A binder for the pentapeptide repeat-containing protein from Entotheonella has to cover two kinds of surface at once. Part of the site is made of loops, where small residues and exposed backbone lie among larger hydrophobic and polar side chains. The rest is largely helical, with aliphatic side chains bordered by charges. The problem is to bury the greasy parts without stranding the polar groups beside them.

The target sequence is: MADDGTRDWAGAHLEGADLRGRDLSGAQLQYANFRGADLRGANFAGADARGAVFDGADCRAANFSLALLHGAGFRRTRLQHTCFEQAWLLSAHLEHAEVAEAIFTSANLEWAWVEGVNFDRAEVWCAVFLNARGLSGPAREKLEANGGLTGVRAMILGRELYERADESTDES

The starting design is a 69-residue minibinder: VTKEEVAEMKAELKAAQQELLEVYLSMDKSDPEDKKRFADVKARVKFLRKELRKAVIQYYREQAEKENQ

Predicted complex (target, then binder):
Amino acid sequence: MADDGTRDWAGAHLEGADLRGRDLSGAQLQYANFRGADLRGANFAGADARGAVFDGADCRAANFSLALLHGAGFRRTRLQHTCFEQAWLLSAHLEHAEVAEAIFTSANLEWAWVEGVNFDRAEVWCAVFLNARGLSGPAREKLEANGGLTGVRAMILGRELYERADESTDES
Amino acid sequence: VTKEEVAEMKAELKAAQQELLEVYLSMDKSDPEDKKRFADVKARVKFLRKELRKAVIQYYREQAEKENQ
């Protein structure tokens, strides 16, 4: 129900919008365009934002915990203090995003594009980086030193669980 | 849904994820009983994640309603 508790903004054109503090928890946001939007403090907990575009947006202090973000764009996005705990960022584009103090605890970034991202001040404990793109050798080592996963544990907590992603579909 | 209930569900999910790793690393991959145990724990992890996601959404919707009071 769009107005009665279901936020269905799939494909919405929200470029440049002021959505600070907006509660979009559980919303349907597939392929929505948030390019350049002001999303500071916005709540996307549990939202389905697969394919949504946040490129250039200001997402500082936003909450994406448990969100579905497969293929989402976060290129050059301000993500300081943003929460991605348990989020699925499979194949997401984070090139040059600013992630100081962001929380990626237990997030799945398998096949994500992370070129130009400095995770040194992010929380990456148990975050899955299997097949992530744009990690230099030293950056990969720093991730592993901080509890990020790139080996067999990443396969189990990412790939094995991901095989059921389409089966957990929105068809219900 | 309370903040405490969400925290308990997060802990339960993390414990199940740890169990999944432990089962995988110790199992005889040719043993049907070990394969079944791995599949059972994997299904439980998926179930717990879905339930946590629903609980977190409910928690935040309730907080938004209180803010409007």

All structures and outcomes here are computed rather than measured, with each effect judged by comparing predicted interfaces.

The binder presents two helices. On the first, K10 and K14 form salt bridges with target E85, while L20, L21 and Y24 gather around target I156. The second runs from target E160 and L161, past L66 and W88, to the loops around G46 and G26. Each round mutates the working design, meaning the best one so far.

Round 1 combines L21→D/F38→R/K42→E/R53→I and is predicted to impair binding severely. Beforehand, binder L21 rests against target R153, I156 and L157, K42 pairs with target E160, and R53 hydrogen-bonds to the backbone of target G46 and L66. Binder F38 has no steady partner. The mutant cannot be placed reliably on the target. Charging a hydrophobic contact, reversing a salt bridge and removing hydrogen-bond donors could each do harm, but their effects cannot be separated here. All four mutations are discarded.

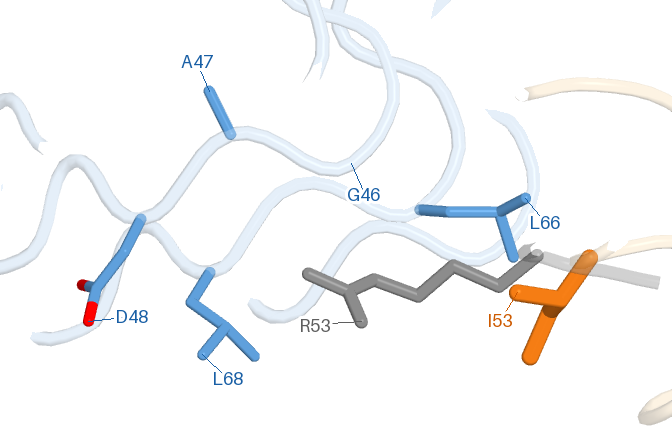
R53→I near target G46, D48, L66 and L68, with the old side chain in gray, the new one in orange and target residues in blue. Each close-up shows one of several predicted models, with close polar atoms joined by dashes; some don't hold up in repeat predictions, and the text doesn't count them.

Round 2 tries V56→A, and the result is expected to be a much weaker binder. V56, on the second helix, lies against target L66, and with alanine there the complex has no dependable arrangement. Losing just two methyl groups appears costly, which suggests that the starting interface depends on close hydrophobic cover of that leucine. Valine stays.

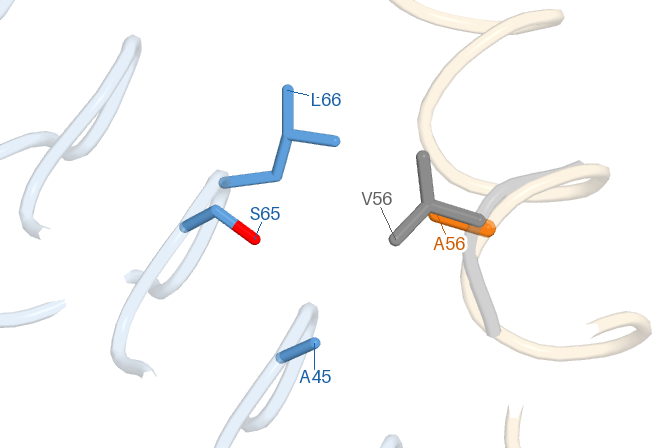
V56→A beside target A45, S65 and L66.

In round 3, L21→F is predicted to impair binding. The leucine sits on the first helix, against target R153, I156 and L157. Phenylalanine is also hydrophobic, but its larger, rigid ring may fit that surface poorly. The mutant's position is too uncertain to confirm this, and the starting design remains the working design.

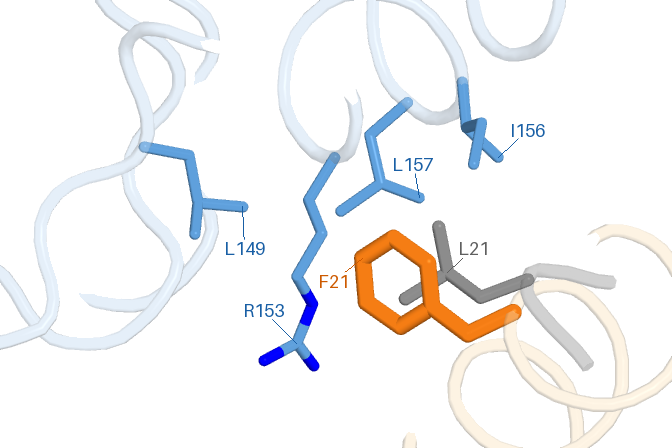
L21→F with target R153, I156 and L157.

Round 4 introduces R49→W, which is predicted to improve binding greatly. In the middle of the second helix, the arginine touches target L66 and W88 and hydrogen-bonds to the backbone of target Q86. Tryptophan keeps the same partners, so the gain presumably lies in the quality of the contacts. An indole offers a broad, rigid hydrophobic face and still donates a hydrogen bond, without bringing a charge between nonpolar side chains. W49 enters the working design.

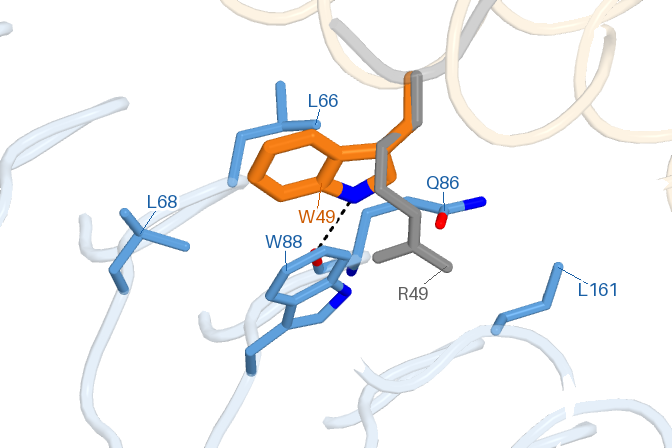
R49→W among target L66, L68, Q86 and W88.

With R53→H, round 5 yields what is expected to be a far weaker binder. One turn beyond W49, the arginine hydrogen-bonds to the backbone of target G46 and L66. Histidine still touches both but bonds only to G46, probably because it is shorter and has fewer donors. Elsewhere, binder L25 gains contact with target R153, and binder L20 loses target L161. Arginine is retained.

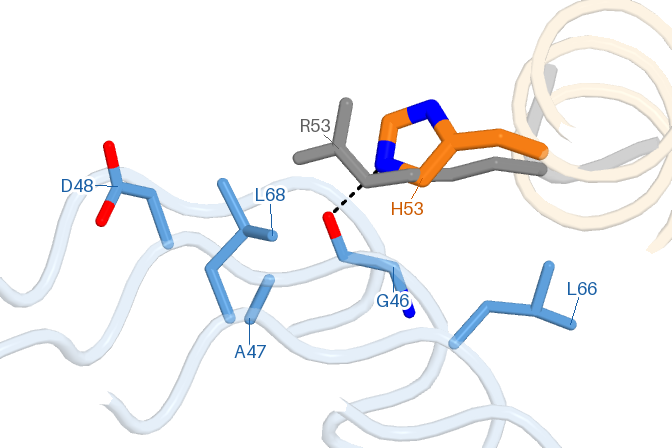
R53→H next to target G46, D48, L66 and L68.

Round 6 tests W49→Y and is predicted to impair binding. Tyrosine preserves the contacts with target L66 and W88 and the bond to the Q86 backbone. It even adds packing against Q86 and a hydrogen bond to W88, while binder R53 reaches target L68. These contacts do not explain the loss, although the larger indole may simply cover the patch better. The working design keeps W49.

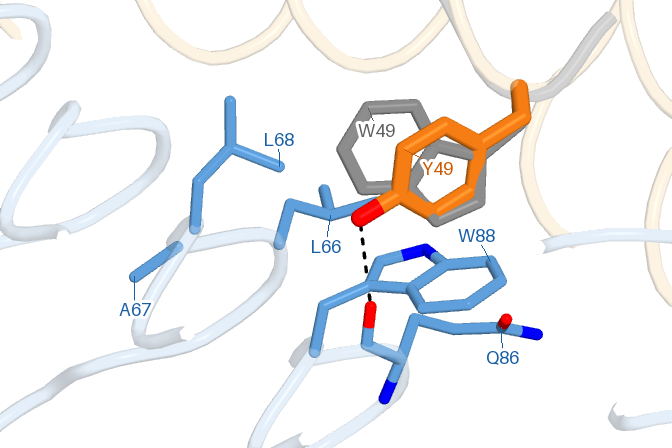
W49→Y with target L66, Q86 and W88.

A weaker binder is also expected from K42→E in round 7. The lysine, early in the second helix, lies along target E160 and L161 and forms a salt bridge with E160. Glutamate pairs with target R159 instead, and binder K46 loses its contact with target L161. The new salt bridge apparently cannot repay the loss of the old one and the surrounding packing, so the mutation is dropped.

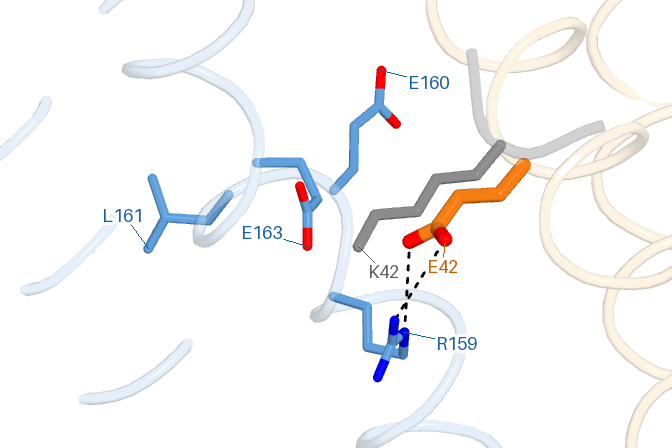
K42→E near target R159, E160 and L161.

Round 8 makes K46→Q, which is predicted to improve binding. The lysine touches target L161, and glutamine holds that contact while adding one with target R164. A neutral amide may sit more comfortably than a positive charge beside that arginine. Q46 joins W49 in the working design.

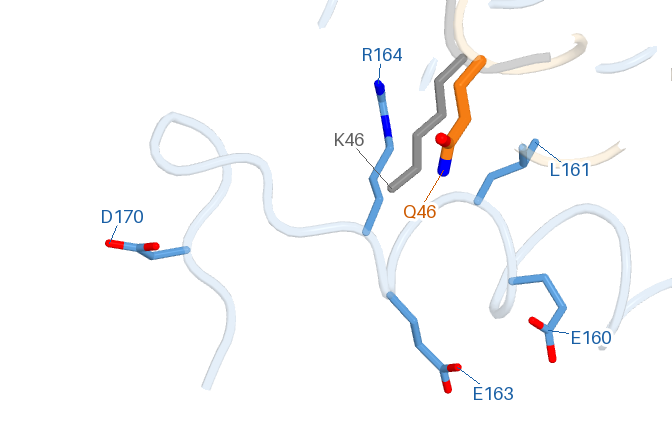
K46→Q beside target L161 and R164.

In round 9, R53→F is predicted to impair binding sharply. The arginine again bonds to the backbone of target G46 and L66, whereas the mutant finds no convincing placement. A phenyl ring supplies bulk but no hydrogen-bond donor, which suggests that filling this space is not enough. The mutation is set aside.

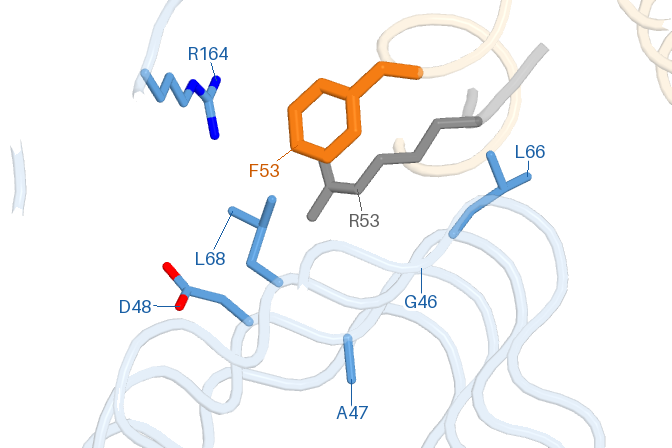
R53→F with target G46, D48, L66 and L68.

Round 10 returns to R53→H, now alongside Q46, and the variant is expected to be a much weaker binder. This time its contacts are too uncertain to read. Histidine's failure in both backgrounds supports the inference that spanning the backbone of target G46 and L66 takes arginine's reach and multiple donors. R53 stays.

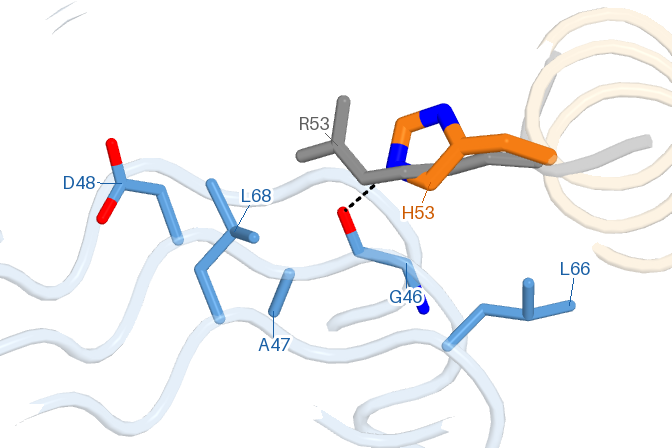
R53→H near target G46, A47, L66 and L68.

Round 11 brings Y60→K, a mutation predicted to impair binding greatly. Near the end of the second helix, tyrosine covers target N43 and A45 and hydrogen-bonds to N63. Lysine touches target S25 and N43 but gives up A45 and N63, and binder Q17 loses target L157. A flexible, charged chain is probably a poor substitute for a flat ring over these small loop residues. The working design is unchanged.

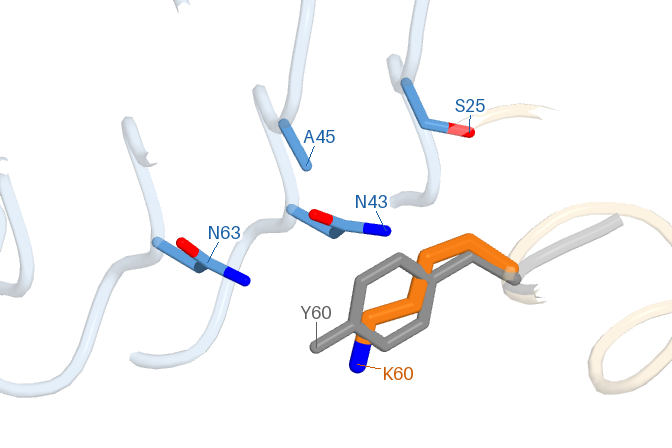
Y60→K among target S25, N43, A45 and N63.

Round 12 combines K14→Y/F38→Y/Q46→K/Y60→F, and the result is expected to be a stronger binder. On the first helix, Y14 replaces a salt bridge to target E85 with a hydrogen bond and lies against E85 and T105, while binder K10 adds packing against E85. Binder Y38 only grazes target I156 and E160, where F38 had rested on I156. Restoring K46 keeps target L161 but loses R164. F60 gives up the bond to target N63, holds N43 and A45, and adds S25.

The new packing around Y14 is a plausible source of the gain, but no single mutation can be credited, and the return to lysine does not overturn round 8. All four are carried forward.

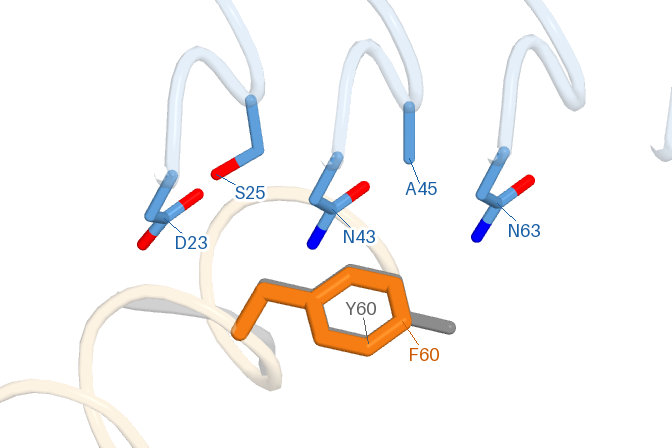
Y60→F with target S25, N43, A45 and N63.

In round 13, Q17→M leaves predicted binding about the same. On the first helix, glutamine hydrogen-bonds to target Q86 and touches L157, whereas methionine keeps only L157. Binder Y14 picks up a hydrogen bond to target Q86 and trades packing on E85 for Q86 and S106, while binder W49 loses target L68. These shifts may cancel out, and Q17 is kept.

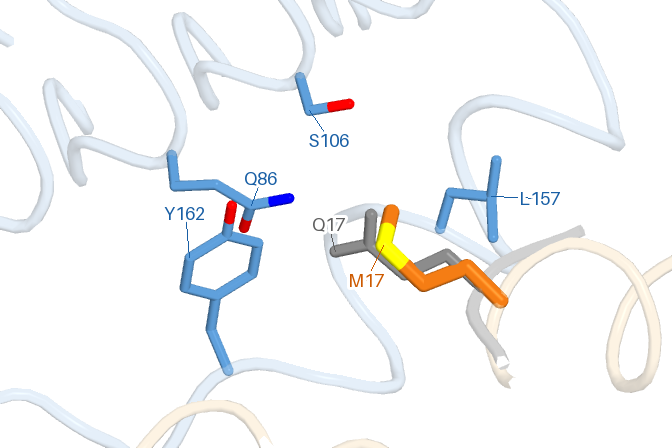
Q17→M near target Q86, S106 and L157.

Round 14 tries I57→V, with little change expected in binding. Both side chains reach from the second helix to target G26 and G46, so the extra carbon seems dispensable. Elsewhere, binder Y14 gains target Q86 and S106, binder R61 meets target R7, and binder W49 loses target L68. The working design retains isoleucine.

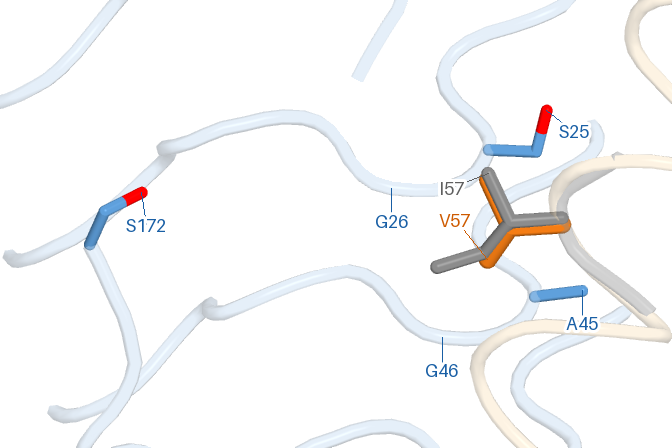
I57→V beside target G26 and G46.

K42→R, in round 15, is predicted neither to improve nor to impair binding appreciably. In the working design, the lysine now hydrogen-bonds to the backbone of target E160 and lies along E160 and L161. Arginine keeps the bond but leans on target R164 instead, and binder Y14 adds target S106. Either long, positive side chain seems to serve, and lysine stays.

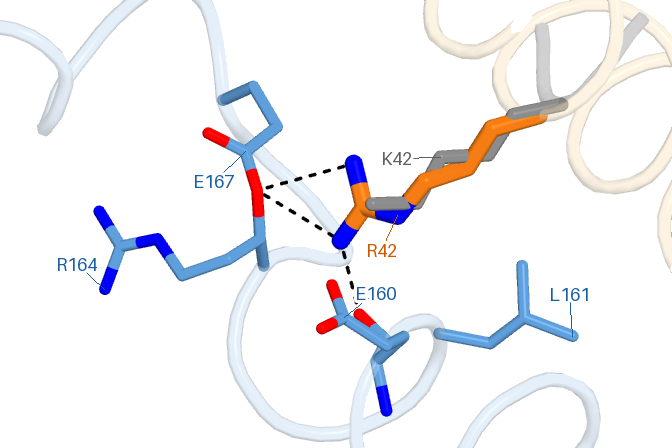
K42→R with target E160, L161 and R164.

Round 16 makes L21→I, and the variant is expected to bind about as well as the working design. Isoleucine meets the same target residues, R153, I156 and L157, while binder Y24 gains target M155. This surface appears to accept different branching at the same size more readily than it accepted a ring in round 3. Leucine is retained.

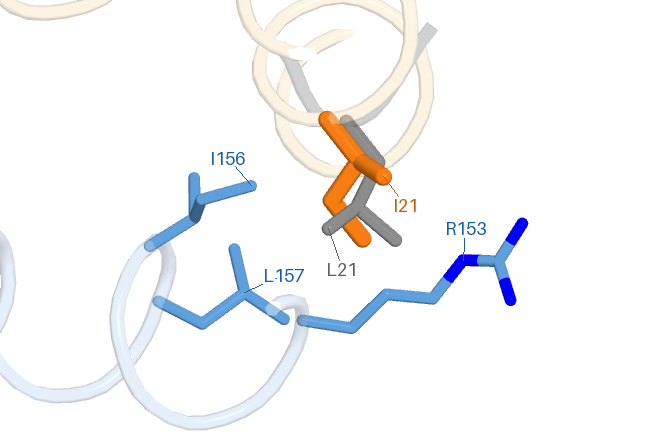
L21→I against target R153, I156 and L157.

The best design overall is the one from round 12, which is expected to be a much stronger binder than the start and has a confidently predicted interface. Because position 46 has reverted to lysine, its net mutations are K14→Y/F38→Y/R49→W/Y60→F.

Its sequence is: VTKEEVAEMKAELYAAQQELLEVYLSMDKSDPEDKKRYADVKARVKFLWKELRKAVIQYFREQAEKENQ

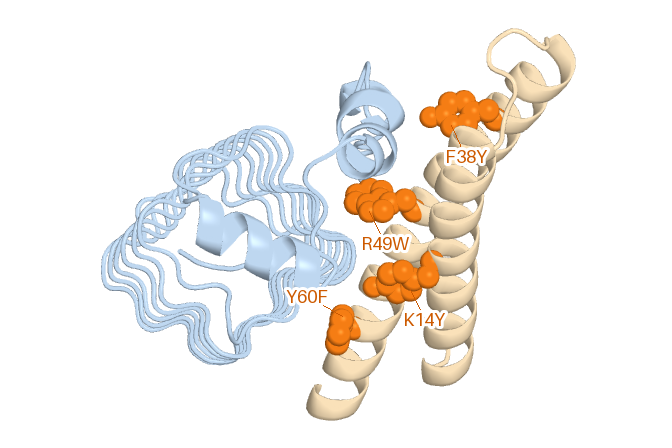
The final complex, with the target in pale blue, the binder in pale orange and the side chains that differ from the start as orange spheres.

Against this target, the predictions favor a helix that surrounds target L66 with hydrophobic contacts while donating hydrogen bonds to the nearby loop backbone. On the binder, that means tryptophan at 49, facing target Q86 and W88, arginine at 53, reaching target G46, and valine at 56. An aromatic ring at 60 suits target N43 and A45, and either isoleucine or valine serves at 57. Toward the target's helical part, the predictions favor leucine or isoleucine at binder position 21 and lysine or arginine at 42. Glutamine at 46 is favored over lysine when tested alone, whereas tyrosine at 14 is supported only as part of a combination.

The predictions argue against histidine or phenylalanine at 53, alanine at 56 and lysine at 60 most strongly. They also disfavor phenylalanine at 21, a negative charge at 42 beside target E160, and arginine or tyrosine in place of the tryptophan at 49.